# Reading an antibody interface on a Streptomyces A/B barrel protein

The starting design is an antibody Fv, a heavy and a light variable domain, that sits against a mostly helical face of a stress-response A/B barrel domain-containing protein from Streptomyces. Every structure here is computed, and every change in binding is a prediction rather than a measurement.

The target sequence: MIRHTVLFRFRPEVDWSDARARAAEAATAGHPDHIEEILGWEFGRNMTERPVAYDFALIGTFADRGAVDRYLVHPDHVRGVELWKEIATWVVADFAVA

The starting design: VH: QVQLQESGPGLVKPSQTLSLTCTVSGYSITSVVQWNWIRQHPGKGLEWIGYIFFDEYTNYNPSLKSRVTISRDTSKNQFSLKLSSVTAADTAVYYCARRDGLLDYWGQGTLVTVSS VL: DVVMTQSPLSLPVTLGQPASISCRSSQSLVNPDGYLDLEWFQQRPGQSPRLLIYGASYRLSGVPDRFSGSGSGTDFTLKISRVEAEDVGVYYCYQNWESPYTFGQGTKLEIK

Modelled complex:
């Protein structure tokens, strides 16, 4: 299985009071309802005040690399990416688990 | 079925304000999507003008932003383009388009000619 | 701004033959998760643009399978495996990676 890990950091003018940030969060939360490749889905807002901390994290579980690839181009995910890229930047780490 | 239709004057005099409206049917303009204006110059390609988002956030092409206003009227399910101080260079076919992650619904287009 | 450069600008093709259109971006269009912010549009004579391909290589539902897209980072190709009469029109690539979002100049496909 593959663990798909994403950390989002808001652009300087954005915080959680921004309706766009809440819309992006809602889109991410909704992905499992539309994308059958998702086997596990965990996410949340950052709760610490460290200088290096990002603002939002998600962890997805997928069967294999093909499932991740199909998820990435699924129209629901494409919609989610568009919402995030207007207000944030992000980094990704995908790693194998048993 | 989702439909977008542009409307407005086909002829505008130089230095005036070009004003167009896009009427949306079969879909709510308050949905979390981008409502775009795109234009096509005669004998030239397509140019993105800008969009308005569900929360009225706007994003404009920097080349036009001093002259452009995009707004919406939720009671009429419409969004609008205003382009001030027009010149002959603003003569184009103007399209409205919906982007829900993909730019997949376009209006029919309306020609606006800027001429004395 | 991201500049999108298409070639050729004019493409005469014999019916039933393949066609290939190139698009190059001045910057990489890769999102952090590997998705390519590149779309292809078709504009038939007298019609509004129609989305064909998204993510550089994924056909929109209802687009014939003779259309295919490929590419990486900055170099993209739209192919038509067998040109039909209805394929006449202008083809545009479009980047949605960075505002202002920009189109290529267009490639006019004609039957010779």
């Amino acid at each position: 299985m593959i663990r798909h890990t994403v950390l989002f950091r808001f652009r300087p003018e954005v915080d959680w009071s921004d309706a766009r940030a809440r819309a992006a969060e809602a889109a991410t939360a909704g992905h499992p309802d539309h994308i059958e490749e998702i086997l596990g889905w965990e996410f949340g807002r950052n709760m610490t005040e460290r200088p290096v901390a990002y603002d939002f994290a998600l962890i997805g579980t997928f069967a294999d690399r093909g499932a991740v690839d199909r998820y990435l181009v699924h129209p629901d995910h494409v919609r989610g990416v568009e919402l995030w890229k207007e207000i944030a930047t992000w980094v990704v780490a995908d790693f194998a688990v048993a | 079925q989702v439909q977008l239709q542009e409307s407005g004057p086909g002829l505008v005099k130089p230095s005036q304000t070009l004003s167009l409206t896009c009427t949306v049917s079969g879909y709510s303009i308050t949905s979390v999507v981008q409502w775009n204006w795109i234009r096509q110059h005669p004998g030239k390609g397509l140019e993105w003008i800008g969009y308005i988002f569900f929360d009225e956030y706007t994003n404009y092409n920097p080349s036009l932003k001093s002259r452009v206003t995009i707004s919406r009227d939720t009671s009429k399910n419409q969004f609008s383009l205003k382009l001030s101080s027009v010149t002959a260079a603003d003569t184009a076919v103007y399209y409205c388009a919906r982007r829900d992650g993909l730019l997949d619904y376009w209006g029919q287009g309306t020609l606006v000619t800027v001429s004395s | 701004d991201v500049v999108m450069t298409q070639s050729p600008l004019s493409l005469p093709v014999t019916l039933g033959q393949p066609a290939s259109i190139s698009c190059r971006s001045s910057q990489s269009l890769v999102n952090p998760d590997g998705y390519l912010d590149l779309e292809w549009f078709q504009q038939r004579p007298g019609q509004s643009p129609r989305l064909l391909i998204y993510g550089a290589s994924y056909r929109l539902s209802g687009v014939p399978d003779r259309f295919s897209g490929s590419g990486s980072g900055t170099d993209f190709t739209l192919k038509i495996s067998r040109v039909e009469a209805e394929d006449v029109g202008v083809y545009y690539c479009y980047q949605n990676w960075e505002s202002p979002y920009t189109f290529g100049q267009g490639t006019k496909l004609e039957i010779k």

Residues are numbered sequentially along each chain, without an antibody numbering scheme. The antibody's are marked heavy or light, and all others belong to the target.

Heavy F53, F54 and Y57 cover the target around A19, R20, A23 and L83. Heavy R99 and D100 form salt bridges with E82 and R79. The light chain lies over L72, V73, V78 and W90, with light D37 paired to K85. Each variant is made from the working design, the best so far, and compared with it.

## The rim and the charged centre

What does heavy Y57R do in CDR-H2? It is expected to help. The tyrosine rested against R20; the arginine keeps that contact, despite the like charge, and adds a salt bridge to D18. The new pairing may contribute, though removing the tyrosine could matter as much. This variant becomes the working design.

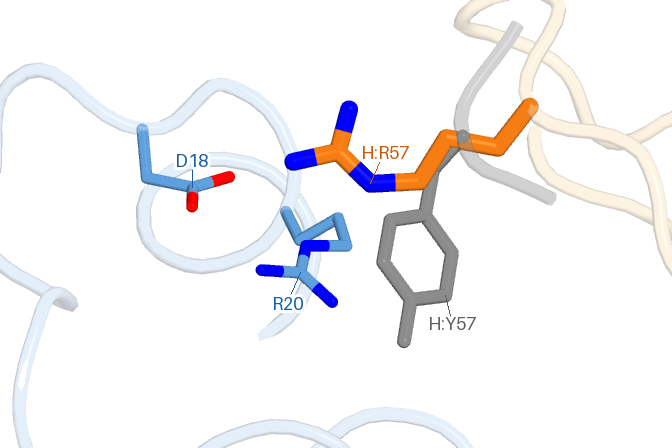
Heavy Y57R beside target D18 and R20, with the old side chain in gray, the new one in orange and target residues in blue. Only one of the repeated predictions is pictured each time, with dashes for its possible hydrogen bonds; the text counts only contacts that most of the models share.

What about heavy R57Y + light Y35F + light N96V? Together they are expected to hurt badly. Before the change, heavy R57 pairs with D18, light Y35 touches V78 and light N96 hydrogen-bonds to E82. All three substitutions remove polar groups or charge, but the variant has no reliable predicted pose, so neither new contacts nor individual blame can be assigned.

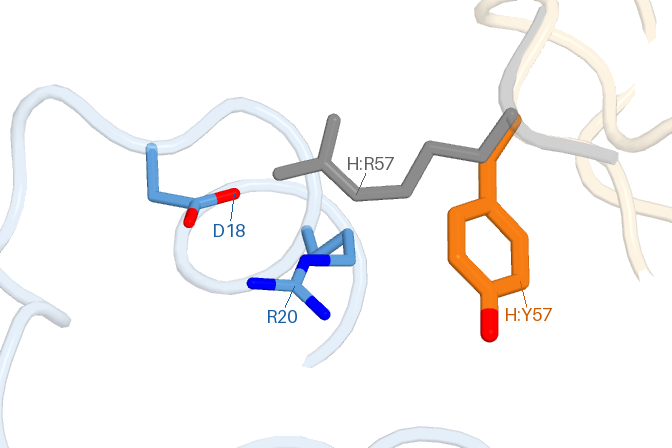
Heavy R57Y near target D18 and R20, with the variant laid onto the earlier design's pose.

How does heavy R99D fare in CDR-H3? The charge reversal is expected to hurt. Arginine lay against E82 and formed a salt bridge with it, whereas aspartate puts one negative charge near another. Neighbouring heavy D100 also loses its bridge to R79. Repulsion from E82 is a likely cause, and heavy R99 stays.

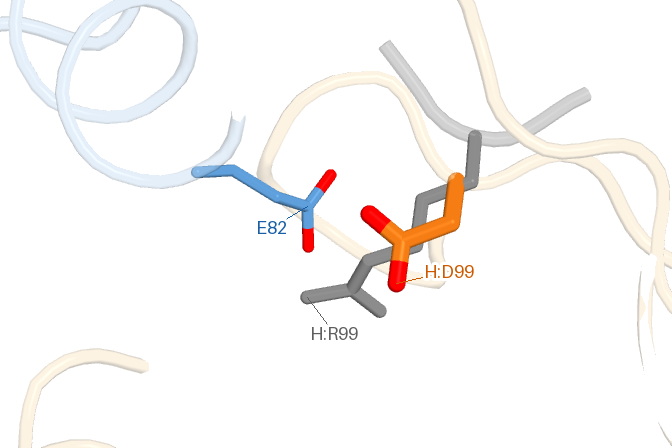
Heavy R99D beside target E82.

And light D37E, in CDR-L1? This substitution is expected to help. The longer acid gives up the salt bridge to K85 and only grazes V81, which hardly explains a gain. Elsewhere, though, heavy L102 meets V78, light Y35 regains a contact with V73 and light D33 hydrogen-bonds to W90. The benefit may come from how the surrounding loops settle. Light E37 joins heavy R57 in the working design.

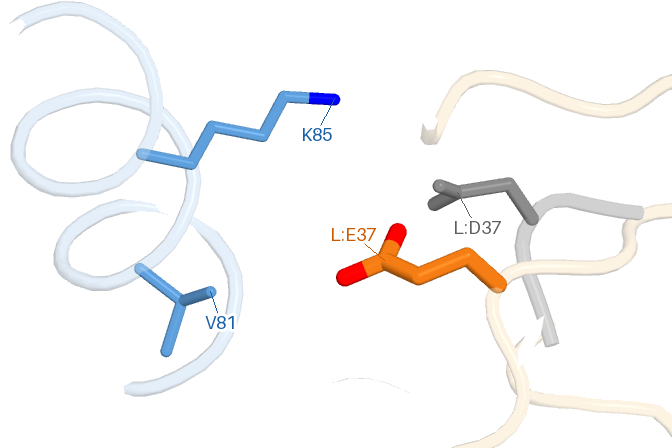
Light D37E with target V81 and K85.

## CDR-H2 along the R20 helix

What happens with heavy F54M? Predicted binding is about the same. Methionine covers A19, R20 and A23, just as phenylalanine does in the working design. This patch, with its small alanines, seems to accept a flexible hydrophobic side chain as readily as a ring. Heavy F54 is retained.

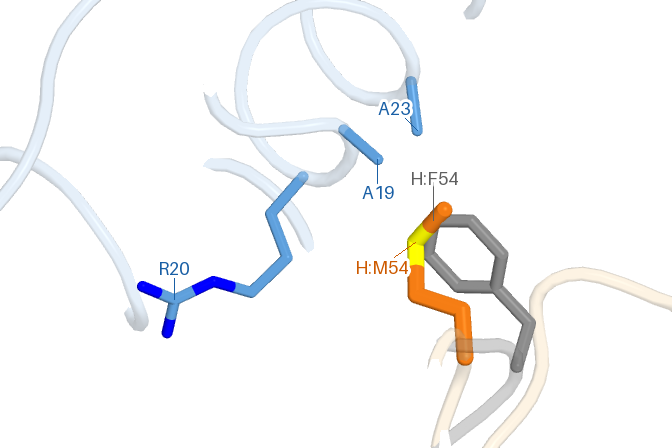
Heavy F54M against target A19, R20 and A23.

Does heavy R57S change things? It is expected to make little difference. Serine loses the D18 salt bridge and scarcely reaches R20, while heavy D55 moves against R20 and light Y101 gains a hydrogen bond to K85. The bridge thus looks dispensable, perhaps because shortening the side chain also relieves repulsion from R20. The working design keeps its arginine.

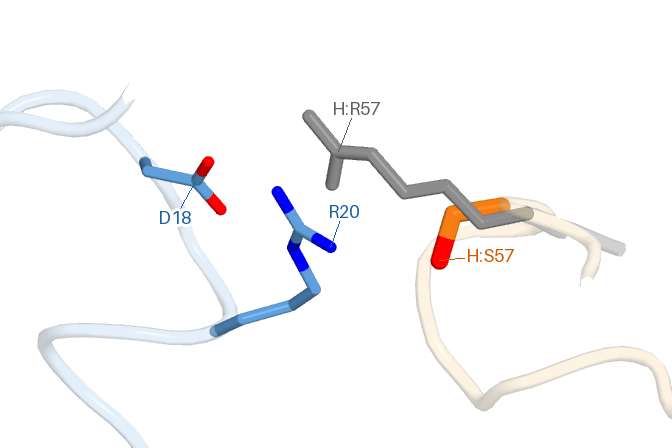
Heavy R57S near target D18 and R20.

What does the added hydroxyl of heavy F53Y bring? The predicted outcome is essentially a tie. The ring stays on R20 but trades L83 for E86. Heavy Q34 gains a hydrogen bond to E86 as light Y101 loses one, and heavy D55 forms a salt bridge with R20. These exchanges may cancel, and the substitution is not kept.

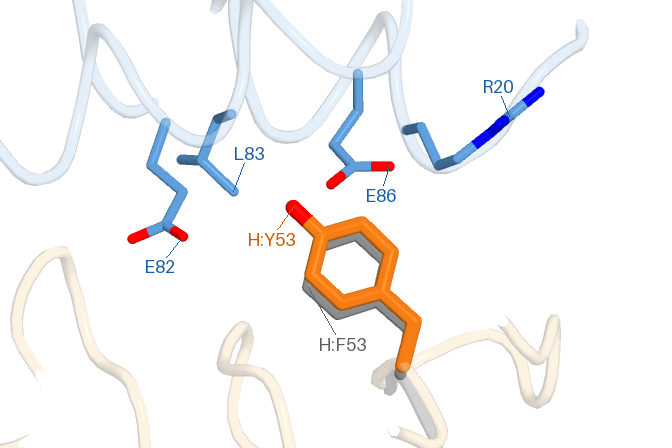
Heavy F53Y with target R20, E82, L83 and E86.

## CDR-L1 beside W90

How does light D33V turn out? It is expected to hurt a great deal. Aspartate touched L72 and hydrogen-bonded to W90; valine touches both without that bond. Farther off, heavy G101 loses its backbone hydrogen bond to E82, heavy L102 leaves V78 and light Y54 loses its bond to the V73 backbone. Such scattered losses suggest that the branched side chain disturbs how the antibody sits, even though its neighbours are hydrophobic.

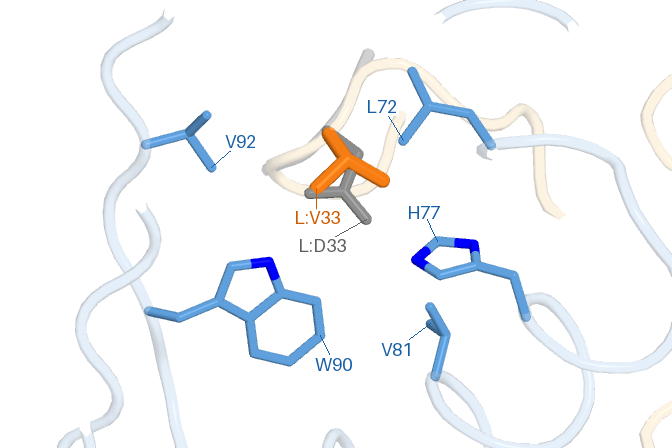
Light D33V among target L72, H77, V81, W90 and V92.

What comes of heavy D55N + heavy R99K + light D33P? The combination is also expected to hurt severely. Heavy N55 removes a like charge near D18 and rests on R20, and heavy K99 preserves the E82 salt bridge. Light P33 touches L72, W90 and V92 but cannot hydrogen-bond to W90 as aspartate did. The heavy R57 bridge to D18, the heavy G101 bond to E82 and the light W97 contact with W90 all disappear. Proline might distort its loop, but no substitution is isolated here. The working design stands.

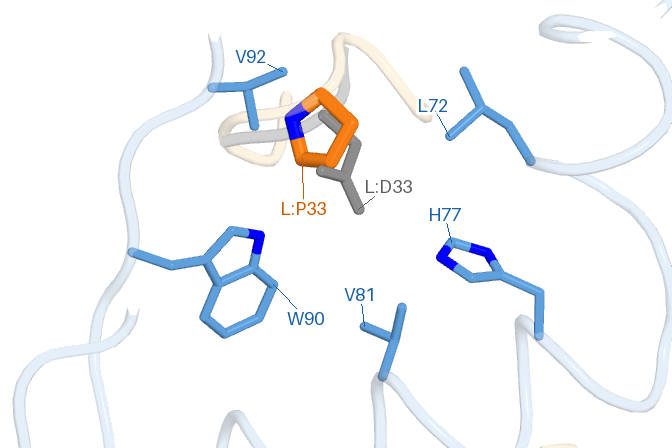
Light D33P among target L72, H77, V81, W90 and V92.

## CDR-H3 and CDR-L1 around V78 and V81

What does a side chain add in heavy G101H? The change is expected to hurt. Glycine offered a backbone hydrogen bond to E82; histidine instead lies against P75, V78 and R79. Meanwhile, heavy D100 and L102 lose their packing on R79 and V78, and light Y54 loses its bond to V73. The bulky ring may be making its contacts at its neighbours' expense.

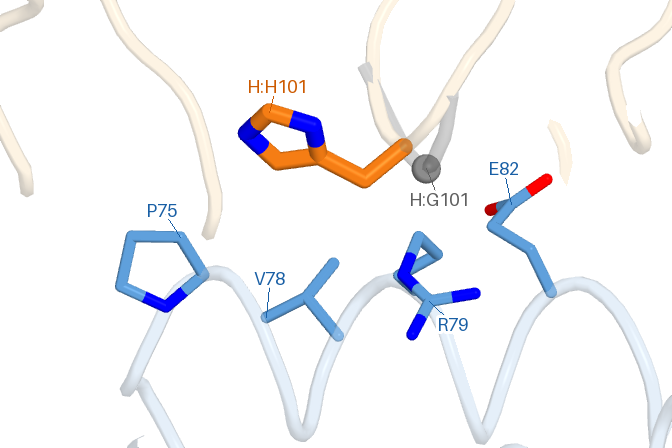
Heavy G101H with target P75, V78, R79 and E82.

And heavy L102E, next door? Predicted binding suffers here too. Leucine sat against V78, while glutamate abandons it and merely brushes E82. The light Y54 bond to V73 is again lost. An acid is probably a poor match for a spot between a hydrophobic valine and another acid, so heavy L102 stays.

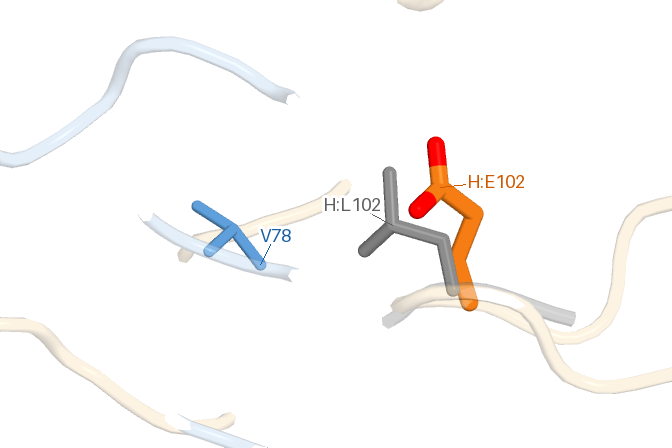
Heavy L102E beside target V78.

What does light D33F do? It is expected to leave binding roughly unchanged. The ring loses the hydrogen bond to W90 but spreads across H4, V6, L72, H77, V81, W90 and V92, while heavy L102 slips off V78. Broad packing may repay the lost polar contact in a way valine could not. Even so, the extra contact brings no net gain, and light D33 remains.

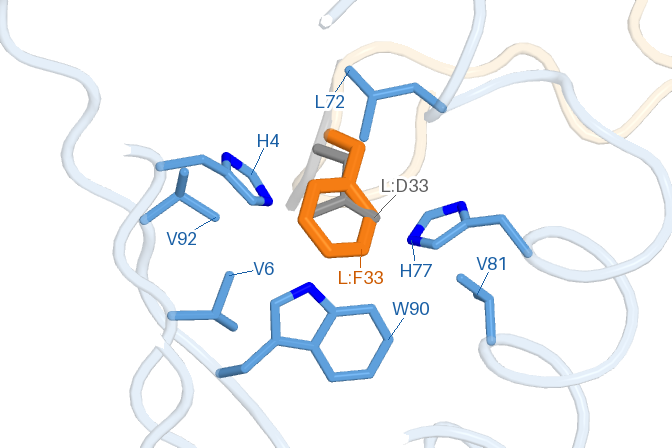
Light D33F among target H4, V6, L72, H77, V81, W90 and V92.

How does heavy G101P compare with the working design? The two come out about level in the prediction. Proline loses the backbone bond to E82 and sits on V78 and R79, whose contacts with several other antibody residues lapse. Light E37 gains a salt bridge to K85. Since histidine lost the same backbone bond and fared worse, size or shape may matter more here than the bond itself. Glycine stays.

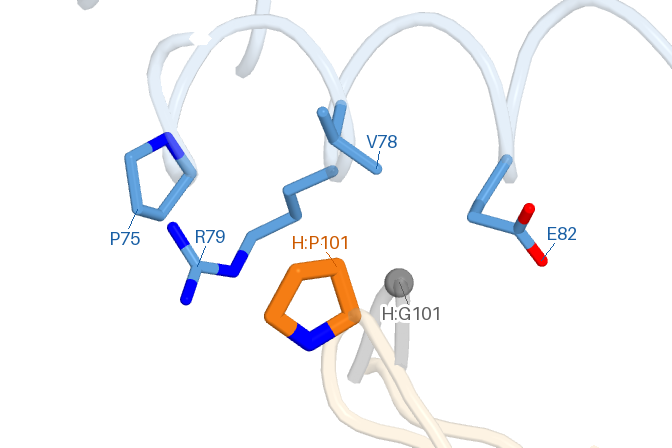
Heavy G101P with target P75, V78, R79 and E82.

## Both chains around E82 and K85

What follows from heavy Q34F + heavy R99L + heavy L102F? This set is expected to help. Heavy Q34 had only slight contact with E82 and E86, whereas phenylalanine lies against both and L83. Heavy L99 keeps touching E82 without a salt bridge, and heavy F102 extends the V78 contact to P75. Heavy Y51 and light Y54 add packing on E86 and V73, although heavy G101 loses its bond to E82.

Better nonpolar coverage of the helix plausibly outweighs the lost polar contacts, since even glutamate has a hydrocarbon stem to pack against. The credit cannot be divided, and all three substitutions enter the working design.

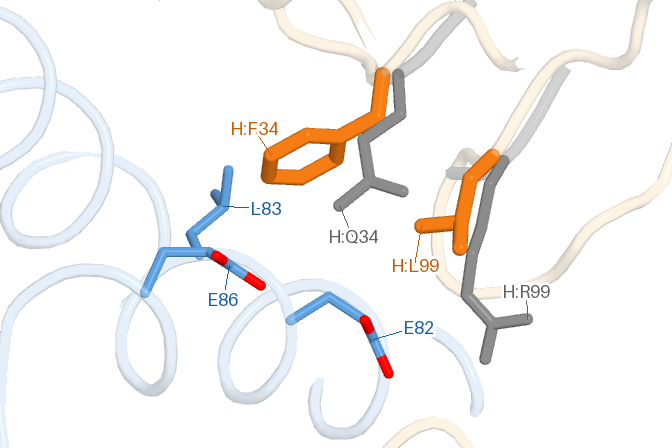
Heavy Q34F and heavy R99L with target E82, L83 and E86.

What about heavy R57E + heavy L99H + light P32L? The trio is expected to hurt sharply. Heavy E57 gives up the arginine's contacts with D18 and R20 and finds no stable partner. Heavy H99 still touches E82, but heavy F34 no longer does, and heavy Y51 stops packing on E86. Light L32 keeps the proline's W90 contact and adds T89. An acid near D18, looser central packing or a less rigid light loop could each contribute. None of these changes is kept.

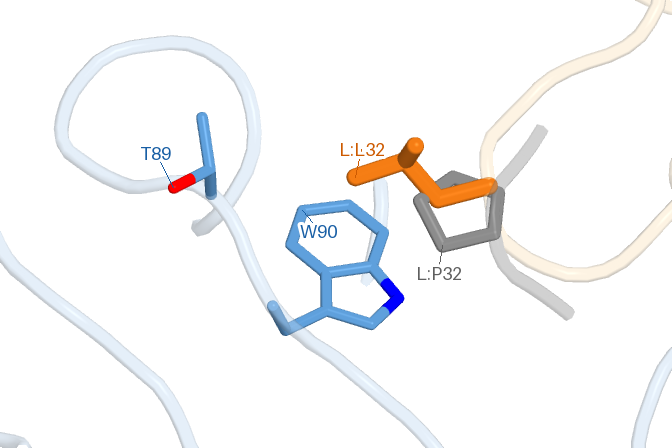
Light P32L beside target T89 and W90.

Does light N96S matter in CDR-L3? It is expected neither to help nor to hurt appreciably. Serine drops the hydrogen bond to E82 but retains the backbone bond to K85. The asparagine's bond to E82 therefore appears optional in this setting, and the working design is unchanged.

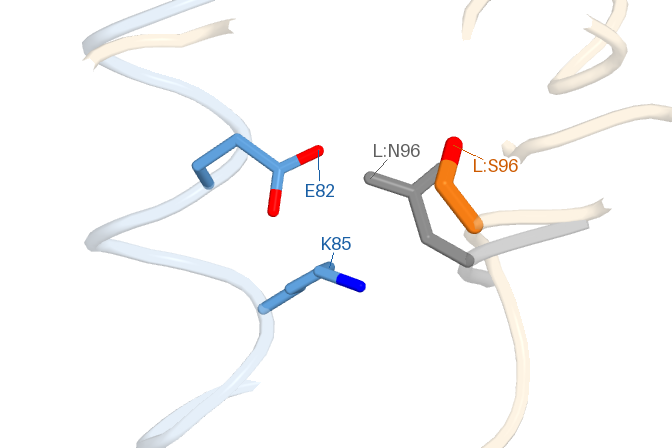
Light N96S near target E82 and K85.

## What this target wants from a binder

The best design overall carries heavy Q34F + Y57R + R99L + L102F and light D37E. It is predicted to bind far better than the starting design, and its modelled interface is a confident one.

Its sequence: VH: QVQLQESGPGLVKPSQTLSLTCTVSGYSITSVVFWNWIRQHPGKGLEWIGYIFFDERTNYNPSLKSRVTISRDTSKNQFSLKLSSVTAADTAVYYCARLDGFLDYWGQGTLVTVSS VL: DVVMTQSPLSLPVTLGQPASISCRSSQSLVNPDGYLELEWFQQRPGQSPRLLIYGASYRLSGVPDRFSGSGSGTDFTLKISRVEAEDVGVYYCYQNWESPYTFGQGTKLEIK

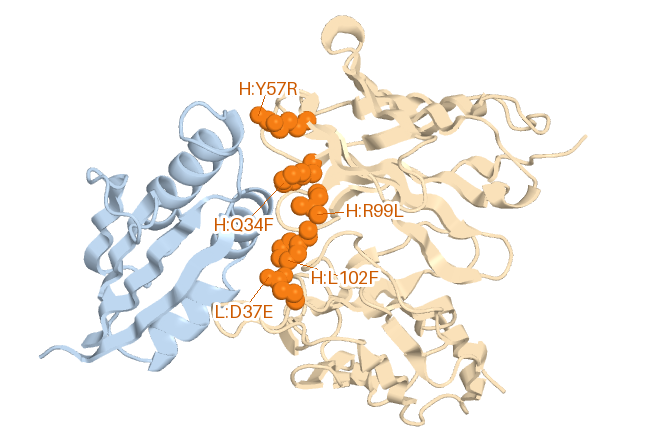
The whole final complex, with the target in pale blue, the binder in pale orange and side chains that differ from the start as orange spheres.

The predictions favor hydrophobic coverage of the helical face from P75 to E86. Heavy F34, L99 and F102 provide it, with evidence that applies to them as a group. Around them, heavy Y51 and light Y101 hydrogen-bond to E86, light Y54 bonds to the V73 backbone and light W97 lies against K85 and W90. At light 37, glutamate is favored over aspartate, probably through an indirect effect.

The rim is more permissive. Heavy 53 accepts phenylalanine or tyrosine, heavy 54 phenylalanine or methionine, and heavy 57 arginine or serine. Light 96 takes either asparagine or serine. Beside W90, light 33 does comparably with a hydrogen-bonding aspartate or a broadly packing phenylalanine, while heavy 101 suits compact glycine or proline.

The predictions argue against acids at heavy 99 and 102 near E82, histidine at heavy 101 and valine at light 33. They also caution against prizing any one salt bridge or added contact: on this target, a substitution is best judged along with what it does to the rest of the interface.